Side-chain swaps in a nanobody directed at bean ATG12

The target was the ubiquitin-like autophagy protein ATG12 from Phaseolus, and the binder was a nanobody (VHH). The structures and outcomes reported here were computed with a structural model; they are plausible, but no experiment has checked them.

Target sequence: MSAESPSSVRKVVIHLRATGDAPILKQSKFKIAGTDKFAKVIDFLRRQLHRETLFVYVNSAFSPNPDELVIDLFNNFGFDGKLVVNYACSMAWG

Starting nanobody: DVQLQASGGGSVQAGGSLRLSCVASQNISIFSSLGWYRQVPGSQRERVALIYKGRTAYAGSVEGRFTISRDNAKNSIYLQMNNLKPEDSAVYYCRAGSKSKYWGQGTQVTVSS

Predicted starting complex, target first:
């Protein structure tokens, strides 16, 4: 549980969760500044997975714009002090 | 300051439908985030449906069955709930805002099998 002050440069806990056929990463939790853009999370995933094509989403199926602020996503999609970010190498359509 | 009043709850048989309404005291078009949450006693309030910067997001458990909508002219947010299940029984709260959050007082939904 790490509620952050909205007016300060606060860290947001990111919890990366593999879905579908994506590999589970050794380091699945880390802190990022709330003022960072979501692109930083996407770039981290691309580097760790050596993949250009990834599907990255919060909640059930909401794919944030890369230029979204992490704090805004946390305020709207956060739970229990963290933002769960799902990633997949392929998207199942059904 | 914004006041929200939720209504439309009630008792319904499994498979039935309900439409929740939430009327705001001010213009809802100023908010980038509008949503519905639900809570059963002893549990944390959970996000059910959200309109965020013009896009919708749903909890996986309600996707395909629930639809969030808004009517800016009536300062209202709605939740259409179809194919209801006993697991959907909860107090439903509407919310406006992101950084500053404004909550309705809740409306009880009870689904019997």

Residues are numbered sequentially along each chain, without an antibody numbering scheme. The starting design sat against a helical stretch of the target, including D72, N76 and F77, and the neighbouring loop residues N59, F62 and E68. CDR2 supplied much of the contact. Its L50, Y52, R55 and A57 gathered around the target's F62 and F77, with Y52 also hydrogen bonding to the target's E68 and touching N76. Next door, the binder's K53 formed salt bridges with the target's E68 and D72.

From CDR1 and CDR3, the binder's S33, R95 and S98 hydrogen bonded to the target's N76. Framework residue R47 did the same with the target's N59 and the backbone of N76 and F77. Every swap below was made in the nanobody, and each mutant was built from the running best and compared with it.

1. The first mutant changed L to Y at position 50, Y to H at position 52 and A to S at position 59, all in CDR2. It ranked far worse, and the starting design remained the running best. The binder's L50 had rested on the target's F77, Y52 had spanned F62, E68, N76 and F77, and A59 had only grazed N59. The model could not place the mutant reliably. A bulkier residue at 50 and a smaller, more polar ring at 52 may have spoiled the fit, but the swaps cannot be judged separately.

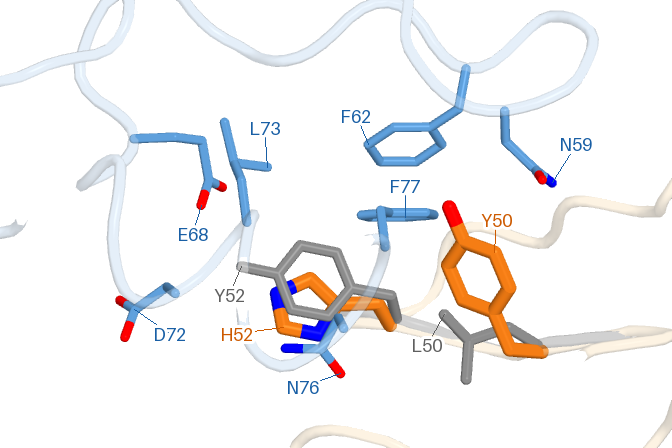
Y to H at 52 and L to Y at 50, overlaid on the earlier pose near target F62, E68, N76 and F77, with old side chains gray, new ones orange and target residues blue. Dashes in these pictures mark polar contacts in a single prediction; only those that persist from model to model count as bonds in the text.

2. Swapping L to P at position 50, T to D at position 56 and Y to F at position 58 was predicted to destabilize the complex severely, so none was kept. No dependable pose emerged. Besides L50 on the target's F77, these CDR2 swaps affected T56, which had brushed the target's F62, and Y58, whose backbone had hydrogen bonded to the target's N59. Phenylalanine can make the same backbone bond. Proline, which disrupts β-strands, and a new charge near an aromatic ring were the likelier suspects.

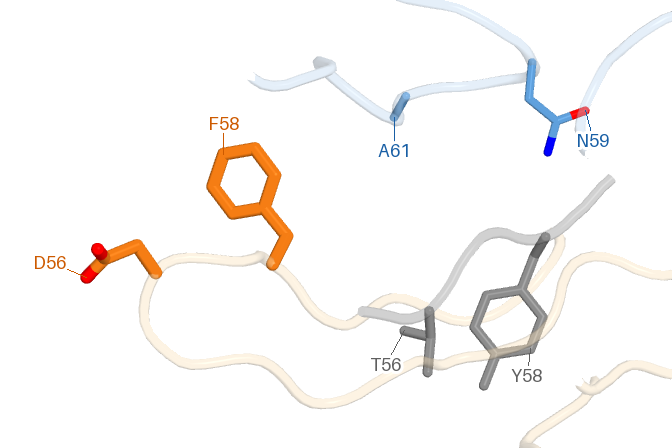
Y to F at 58 and T to D at 56, overlaid on the earlier pose beside target N59 and A61.

3. With K to R at position 53 and A to F at position 57, the modelled interaction got weaker, and the pair was dropped. The binder's R53 lay along the target's E68 and kept that salt bridge, but lacked the one lysine had made with D72. F57 touched the target's F62 and F77, as alanine had. Elsewhere, the binder's R55 lost a hydrogen bond to the backbone of the target's S63. New contacts from the binder's L50, R95 and S98 to the target helix apparently did not compensate.

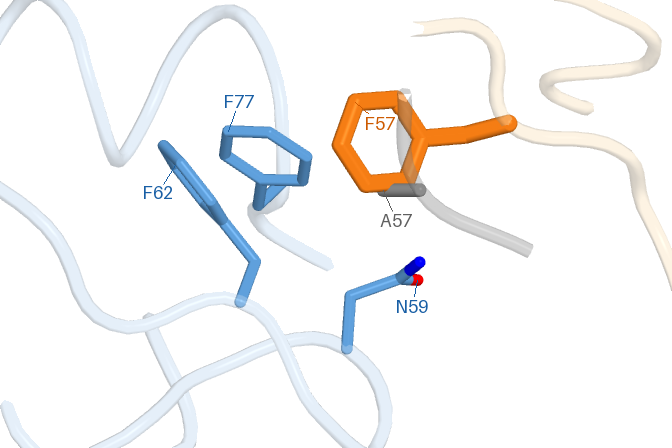
A to F at 57, with target N59, F62 and F77.

4. A to F at position 57, made alone, was predicted to diminish binding and was set aside. The ring met the same target residues as the methyl group it replaced, F62 and F77. The binder's R95 gained a hydrogen bond to the backbone of the target's N75, while K53 lost its salt bridge to D72 and R55 its bond to S63. Those losses matched mutant 3, suggesting that the larger side chain had nudged CDR2 at the expense of its polar contacts.

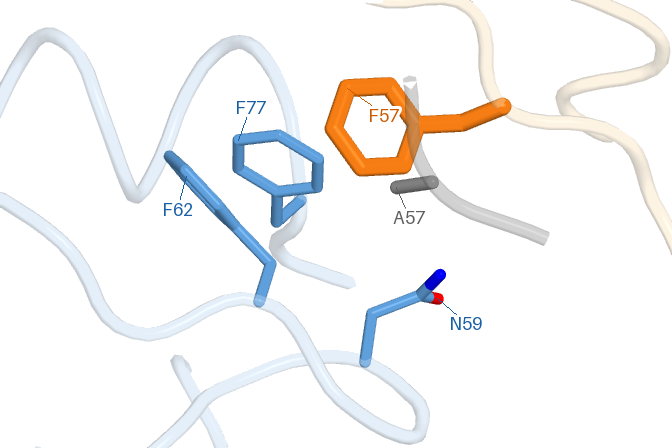
The lone A to F swap at 57, beside target N59, F62 and F77.

5. This mutant combined L to H at position 50 with K to Y at position 53. Predicted binding fell sharply, and the running best stood. The binder's leucine had given the target's F77 a nonpolar partner, and its lysine had answered the negative charges of E68 and D72. Histidine is more polar and tyrosine is uncharged, so either swap could have contributed. The pose was too uncertain to show new contacts.

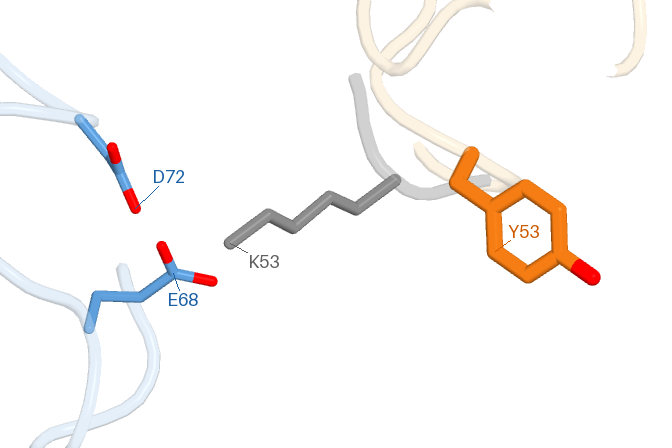
K to Y at 53, overlaid on the earlier pose next to target E68 and D72.

6. Changing Y to E at position 52 and K to F at position 53 was predicted to destabilize the complex greatly, and both swaps were discarded. The model found no convincing arrangement. The binder had given up the ring that lay against the target's F62 and F77, along with the positive charge that paired with E68 and D72. It had also gained a carboxylate near those acidic residues, where repulsion would be expected.

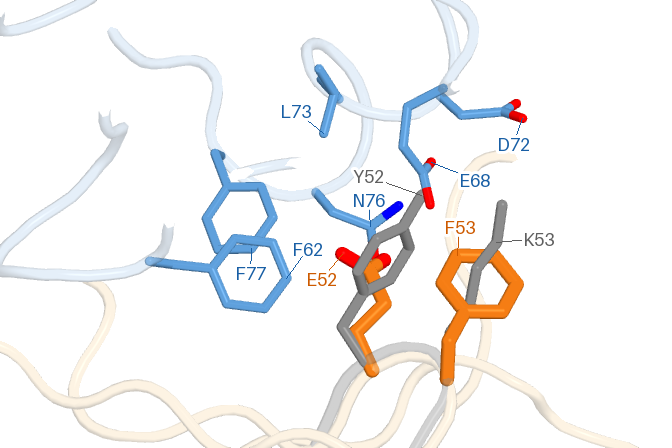
Y to E at 52 and K to F at 53, overlaid on the earlier pose among target F62, E68, D72, N76 and F77.

7. A to F at position 57 returned, accompanied by K to L at position 101 in CDR3. The pair was predicted to boost binding and became the running best. The binder's K101 had scarcely reached the target's N75, whereas leucine settled against it, and F57 again met F62 and F77. The pose shifted: the binder's L50 gained contact with the target's N76 and R95 bonded to the N75 backbone, while R47 no longer leaned on F77. The polar losses of mutant 4 recurred. Since that mutant differed only at 101, leucine made the difference in this background, perhaps because it is cheaper to bury than a charged lysine.

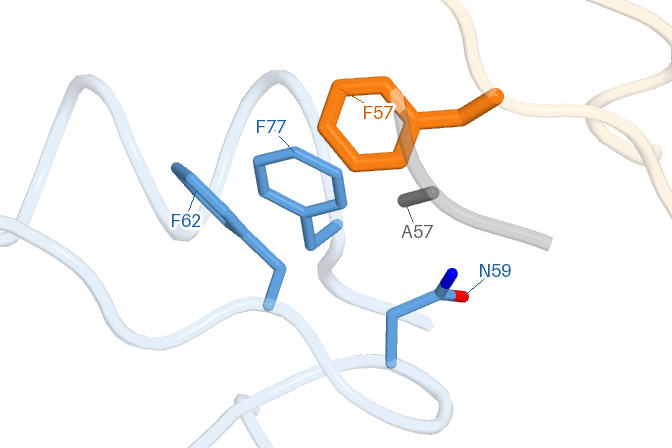
A to F at 57 in the mutant also carrying L101, with target N59, F62 and F77.

8. The next swaps were Y to W at position 52, K to R at position 53 and S to N at position 98. This mutant ranked better, and all were carried forward. In the running best, the binder's Y52 had touched the target's N76 and F77 and hydrogen bonded to E68. Tryptophan gave up that bond but spread across F62, E68, L73, N76 and F77. R53 kept the salt bridge to the target's E68 and added one to D72. In CDR3, S98 had been marginally in touch with D72, and N98 had no lasting partner. Broader aromatic cover and fuller charge pairing were both plausible causes, though neither was tested alone.

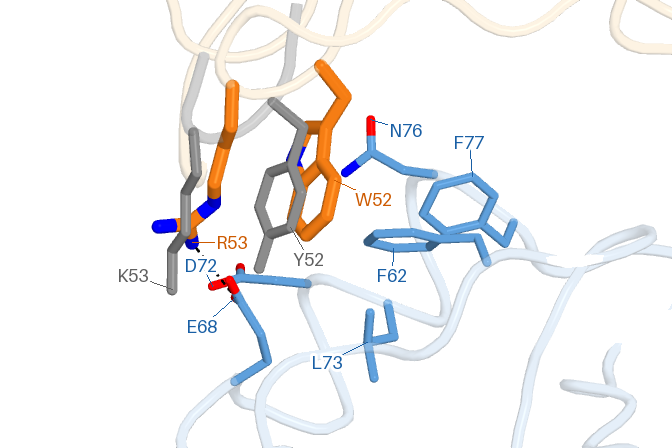
Y to W at 52 and K to R at 53, facing target F62, E68, D72, L73, N76 and F77.

9. After L to F at position 50 and Y to H at position 102, the modelled interaction became much weaker, and neither swap was retained. The binder's F50 touched the target's N76 and F77 just as leucine had, and CDR3 position 102 stayed clear of the target before and after. The binder's R47 lost its hydrogen bond to the target's N59, instead touching N76 and bonding to the backbone of F77 and G78. The added bulk at 50 may have displaced it, although the contacts did not readily explain so large a decline.

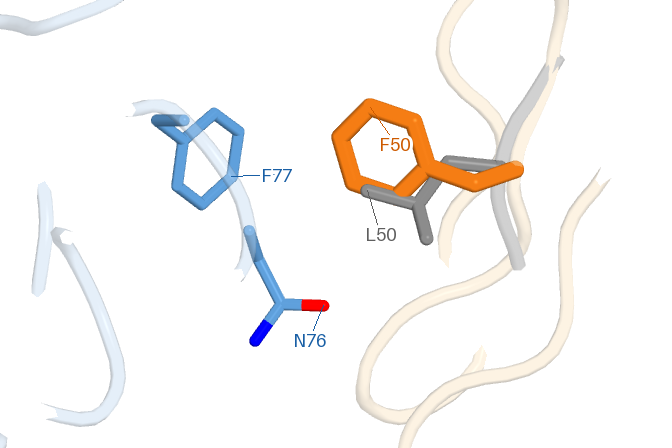
L to F at 50, against target N76 and F77.

10. R to G at position 55 together with R to S at position 95 ranked far worse, leaving the running best unchanged. The binder's R55 had lain against the target's F62, and R95 had hydrogen bonded to N76 and the backbone of N75. Glycine has no side chain, and serine probably could not span the distance that arginine had. With no trustworthy pose and both arginines gone, their separate importance remained unknown.

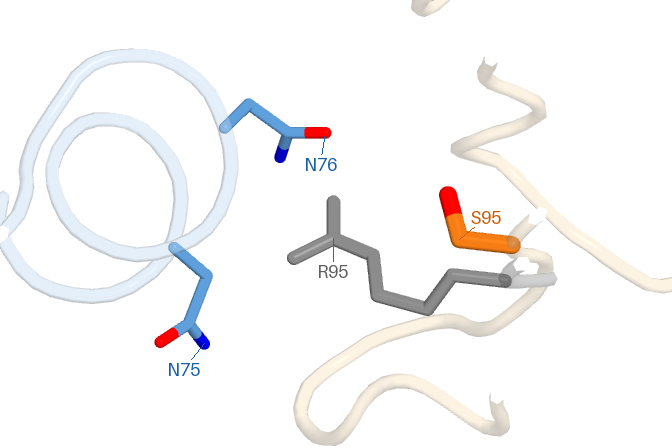
R to S at 95, with target N75 and N76.

11. The single swap F to V at position 57 was predicted to diminish binding drastically and was not adopted. The binder's ring had contacted the target's F62 and F77, and with valine the model lost a well-defined pose. Smaller size was an incomplete explanation, since alanine had outranked phenylalanine in the starting background. The shifted interface may have come to depend on the ring, or valine's branching close to the backbone may have fitted poorly.

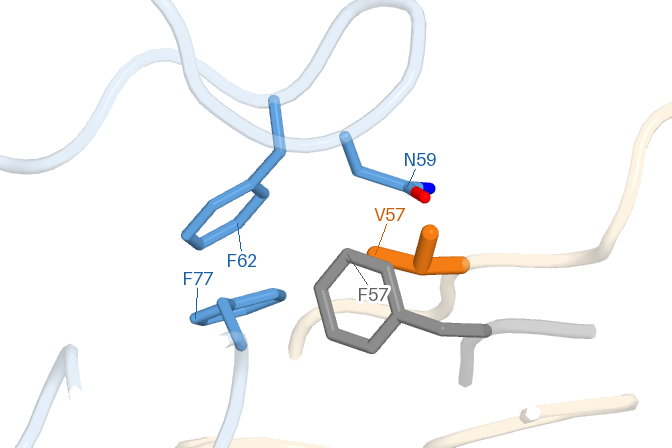
F to V at 57, near target N59, F62 and F77.

12. S to D at position 100 left predicted binding essentially unchanged, and serine stayed. Neither side chain at this CDR3 position held a consistent contact with the target, which probably explains why the added charge mattered so little.

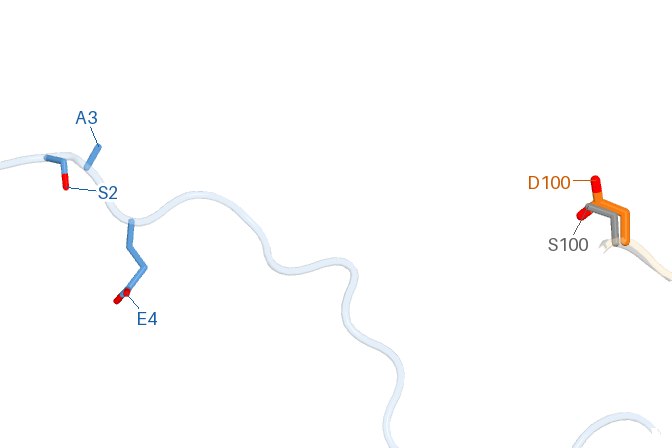
S to D at 100, with target S2, A3 and E4.

13. A mutant bearing L to Q at position 50, R to Y at position 95 and Y to Q at position 102 was predicted to destabilize the complex markedly and went no further. Its placement was unreliable. Glutamine put a polar amide where the binder's L50 had rested on the target's N76 and F77, and tyrosine was unlikely to reproduce the hydrogen bonds from R95 to N75 and N76. The binder's Y102 had made no regular target contact, though an indirect effect could not be excluded.

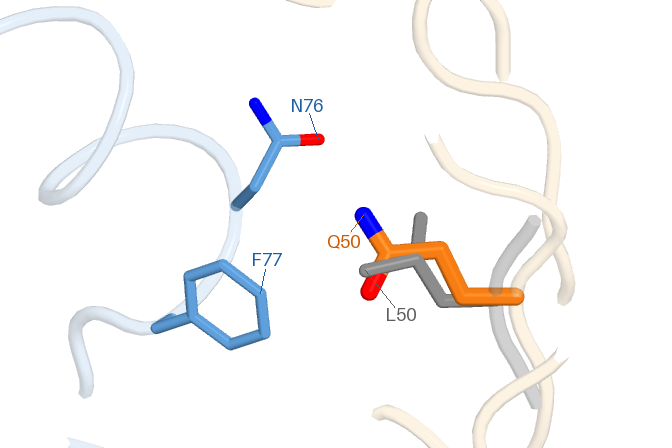
L to Q at 50, overlaid on the earlier pose by target N76 and F77.

14. With K to T at position 99 in CDR3, the modelled interaction got stronger, and this mutant became the running best. The binder's lysine had formed a salt bridge with the target's D72, and threonine replaced it with a hydrogen bond. The binder's R53 also lost its bridge to D72, so a tally of charge pairs would have pointed the other way. Exposed salt bridges often contribute little, and a short hydroxyl side chain may have served D72 with less loss of flexibility.

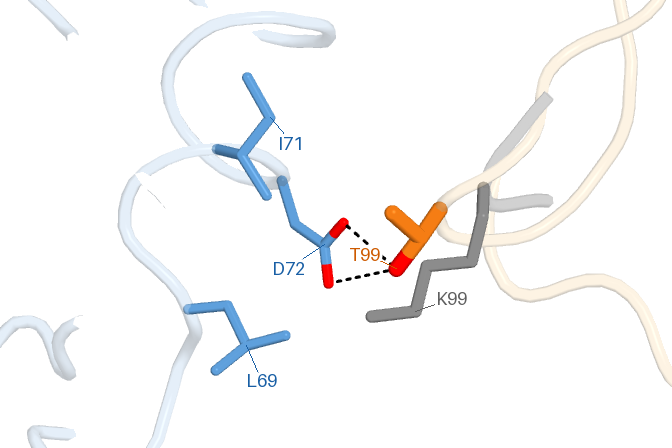
K to T at 99, beside target L69, I71 and D72.

15. T to I at position 56 ranked about level with the running best, which kept its threonine. Although it lay in CDR2 between the binder's R55 and F57, this position made no sustained target contact with either residue. The extra nonpolar surface presumably had nothing to cover.

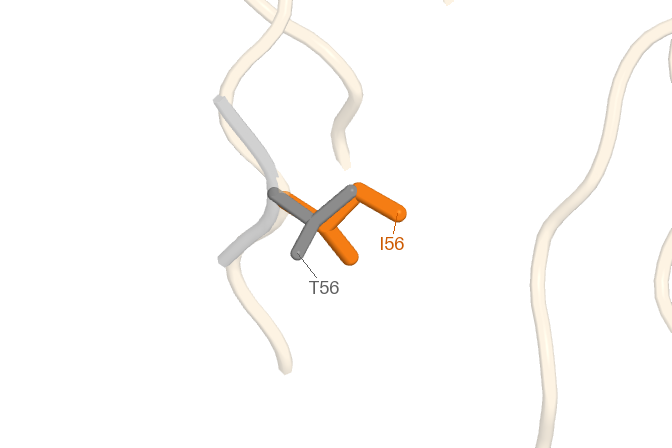
T to I at 56, with no target residue near enough to draw.

16. Swapping S to Y at position 33, W to T at position 52 and F to I at position 57 made the modelled interaction far weaker, and the running best was retained. No credible pose remained. The binder's small S33 had hydrogen bonded to the target's N76, where tyrosine may have been too large. The other swaps removed both binder rings from the target's F62 and F77. Isoleucine shares the branching of valine in mutant 11, but its own effect was not isolated.

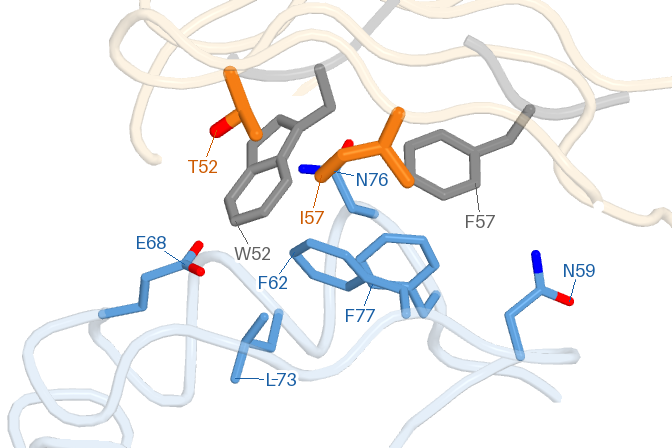
W to T at 52 and F to I at 57, overlaid on the earlier pose near target F62, E68, L73, N76 and F77.

17. S to N at position 32 in CDR1 had no appreciable effect on predicted binding and was not carried forward. Neither residue engaged the target steadily. The binder's W52 traded contact with the target's L73 for contact with D72, apparently an even exchange.

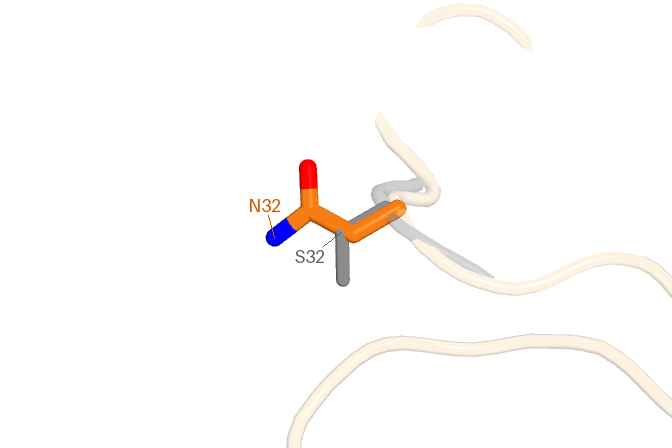
S to N at 32, with no target residue close enough to show.

The best design overall was mutant 14, which carried W52, R53, F57, N98, T99 and L101. It ranked far better than the starting design, and its interface was modelled with confidence.

Final nanobody: DVQLQASGGGSVQAGGSLRLSCVASQNISIFSSLGWYRQVPGSQRERVALIWRGRTFYAGSVEGRFTISRDNAKNSIYLQMNNLKPEDSAVYYCRAGNTSLYWGQGTQVTVSS

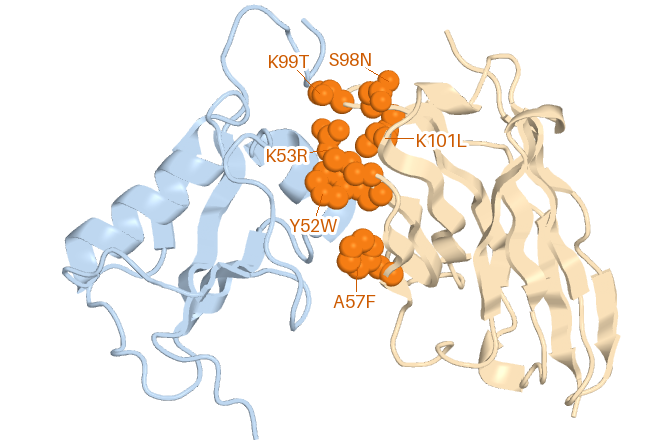
The whole final complex, with the target pale blue, the binder pale orange and the side chains that differ from the start as orange spheres.

For this target, the predictions favored aromatic and nonpolar cover for its F62 and F77. Tryptophan at binder position 52 reached across both and onto the helix, with leucine at 50 and arginine at 55 alongside. Phenylalanine at 57 belonged in this group conditionally, having ranked worse than alanine when introduced alone and better when joined by leucine at 101, which lay against the target's N75.

Around that core, the predictions favored a positive side chain at binder position 53 for the target's E68, and threonine over lysine at 99 for D72. The best design also kept hydrogen bonding partners for the target's N76: serine at 33, arginine at 95, which reached the N75 backbone too, and framework arginine at 47, which also bonded to N59.

The predictions argued most directly against valine in place of the binder's F57. They also disfavored every mutant that replaced L50 or R95, put a smaller or acidic residue at 52, or removed the charge at 53, although those swaps always came with others. The swaps tried alone at binder positions 32, 56 and 100, which lacked steady target contact, offered no predicted gain.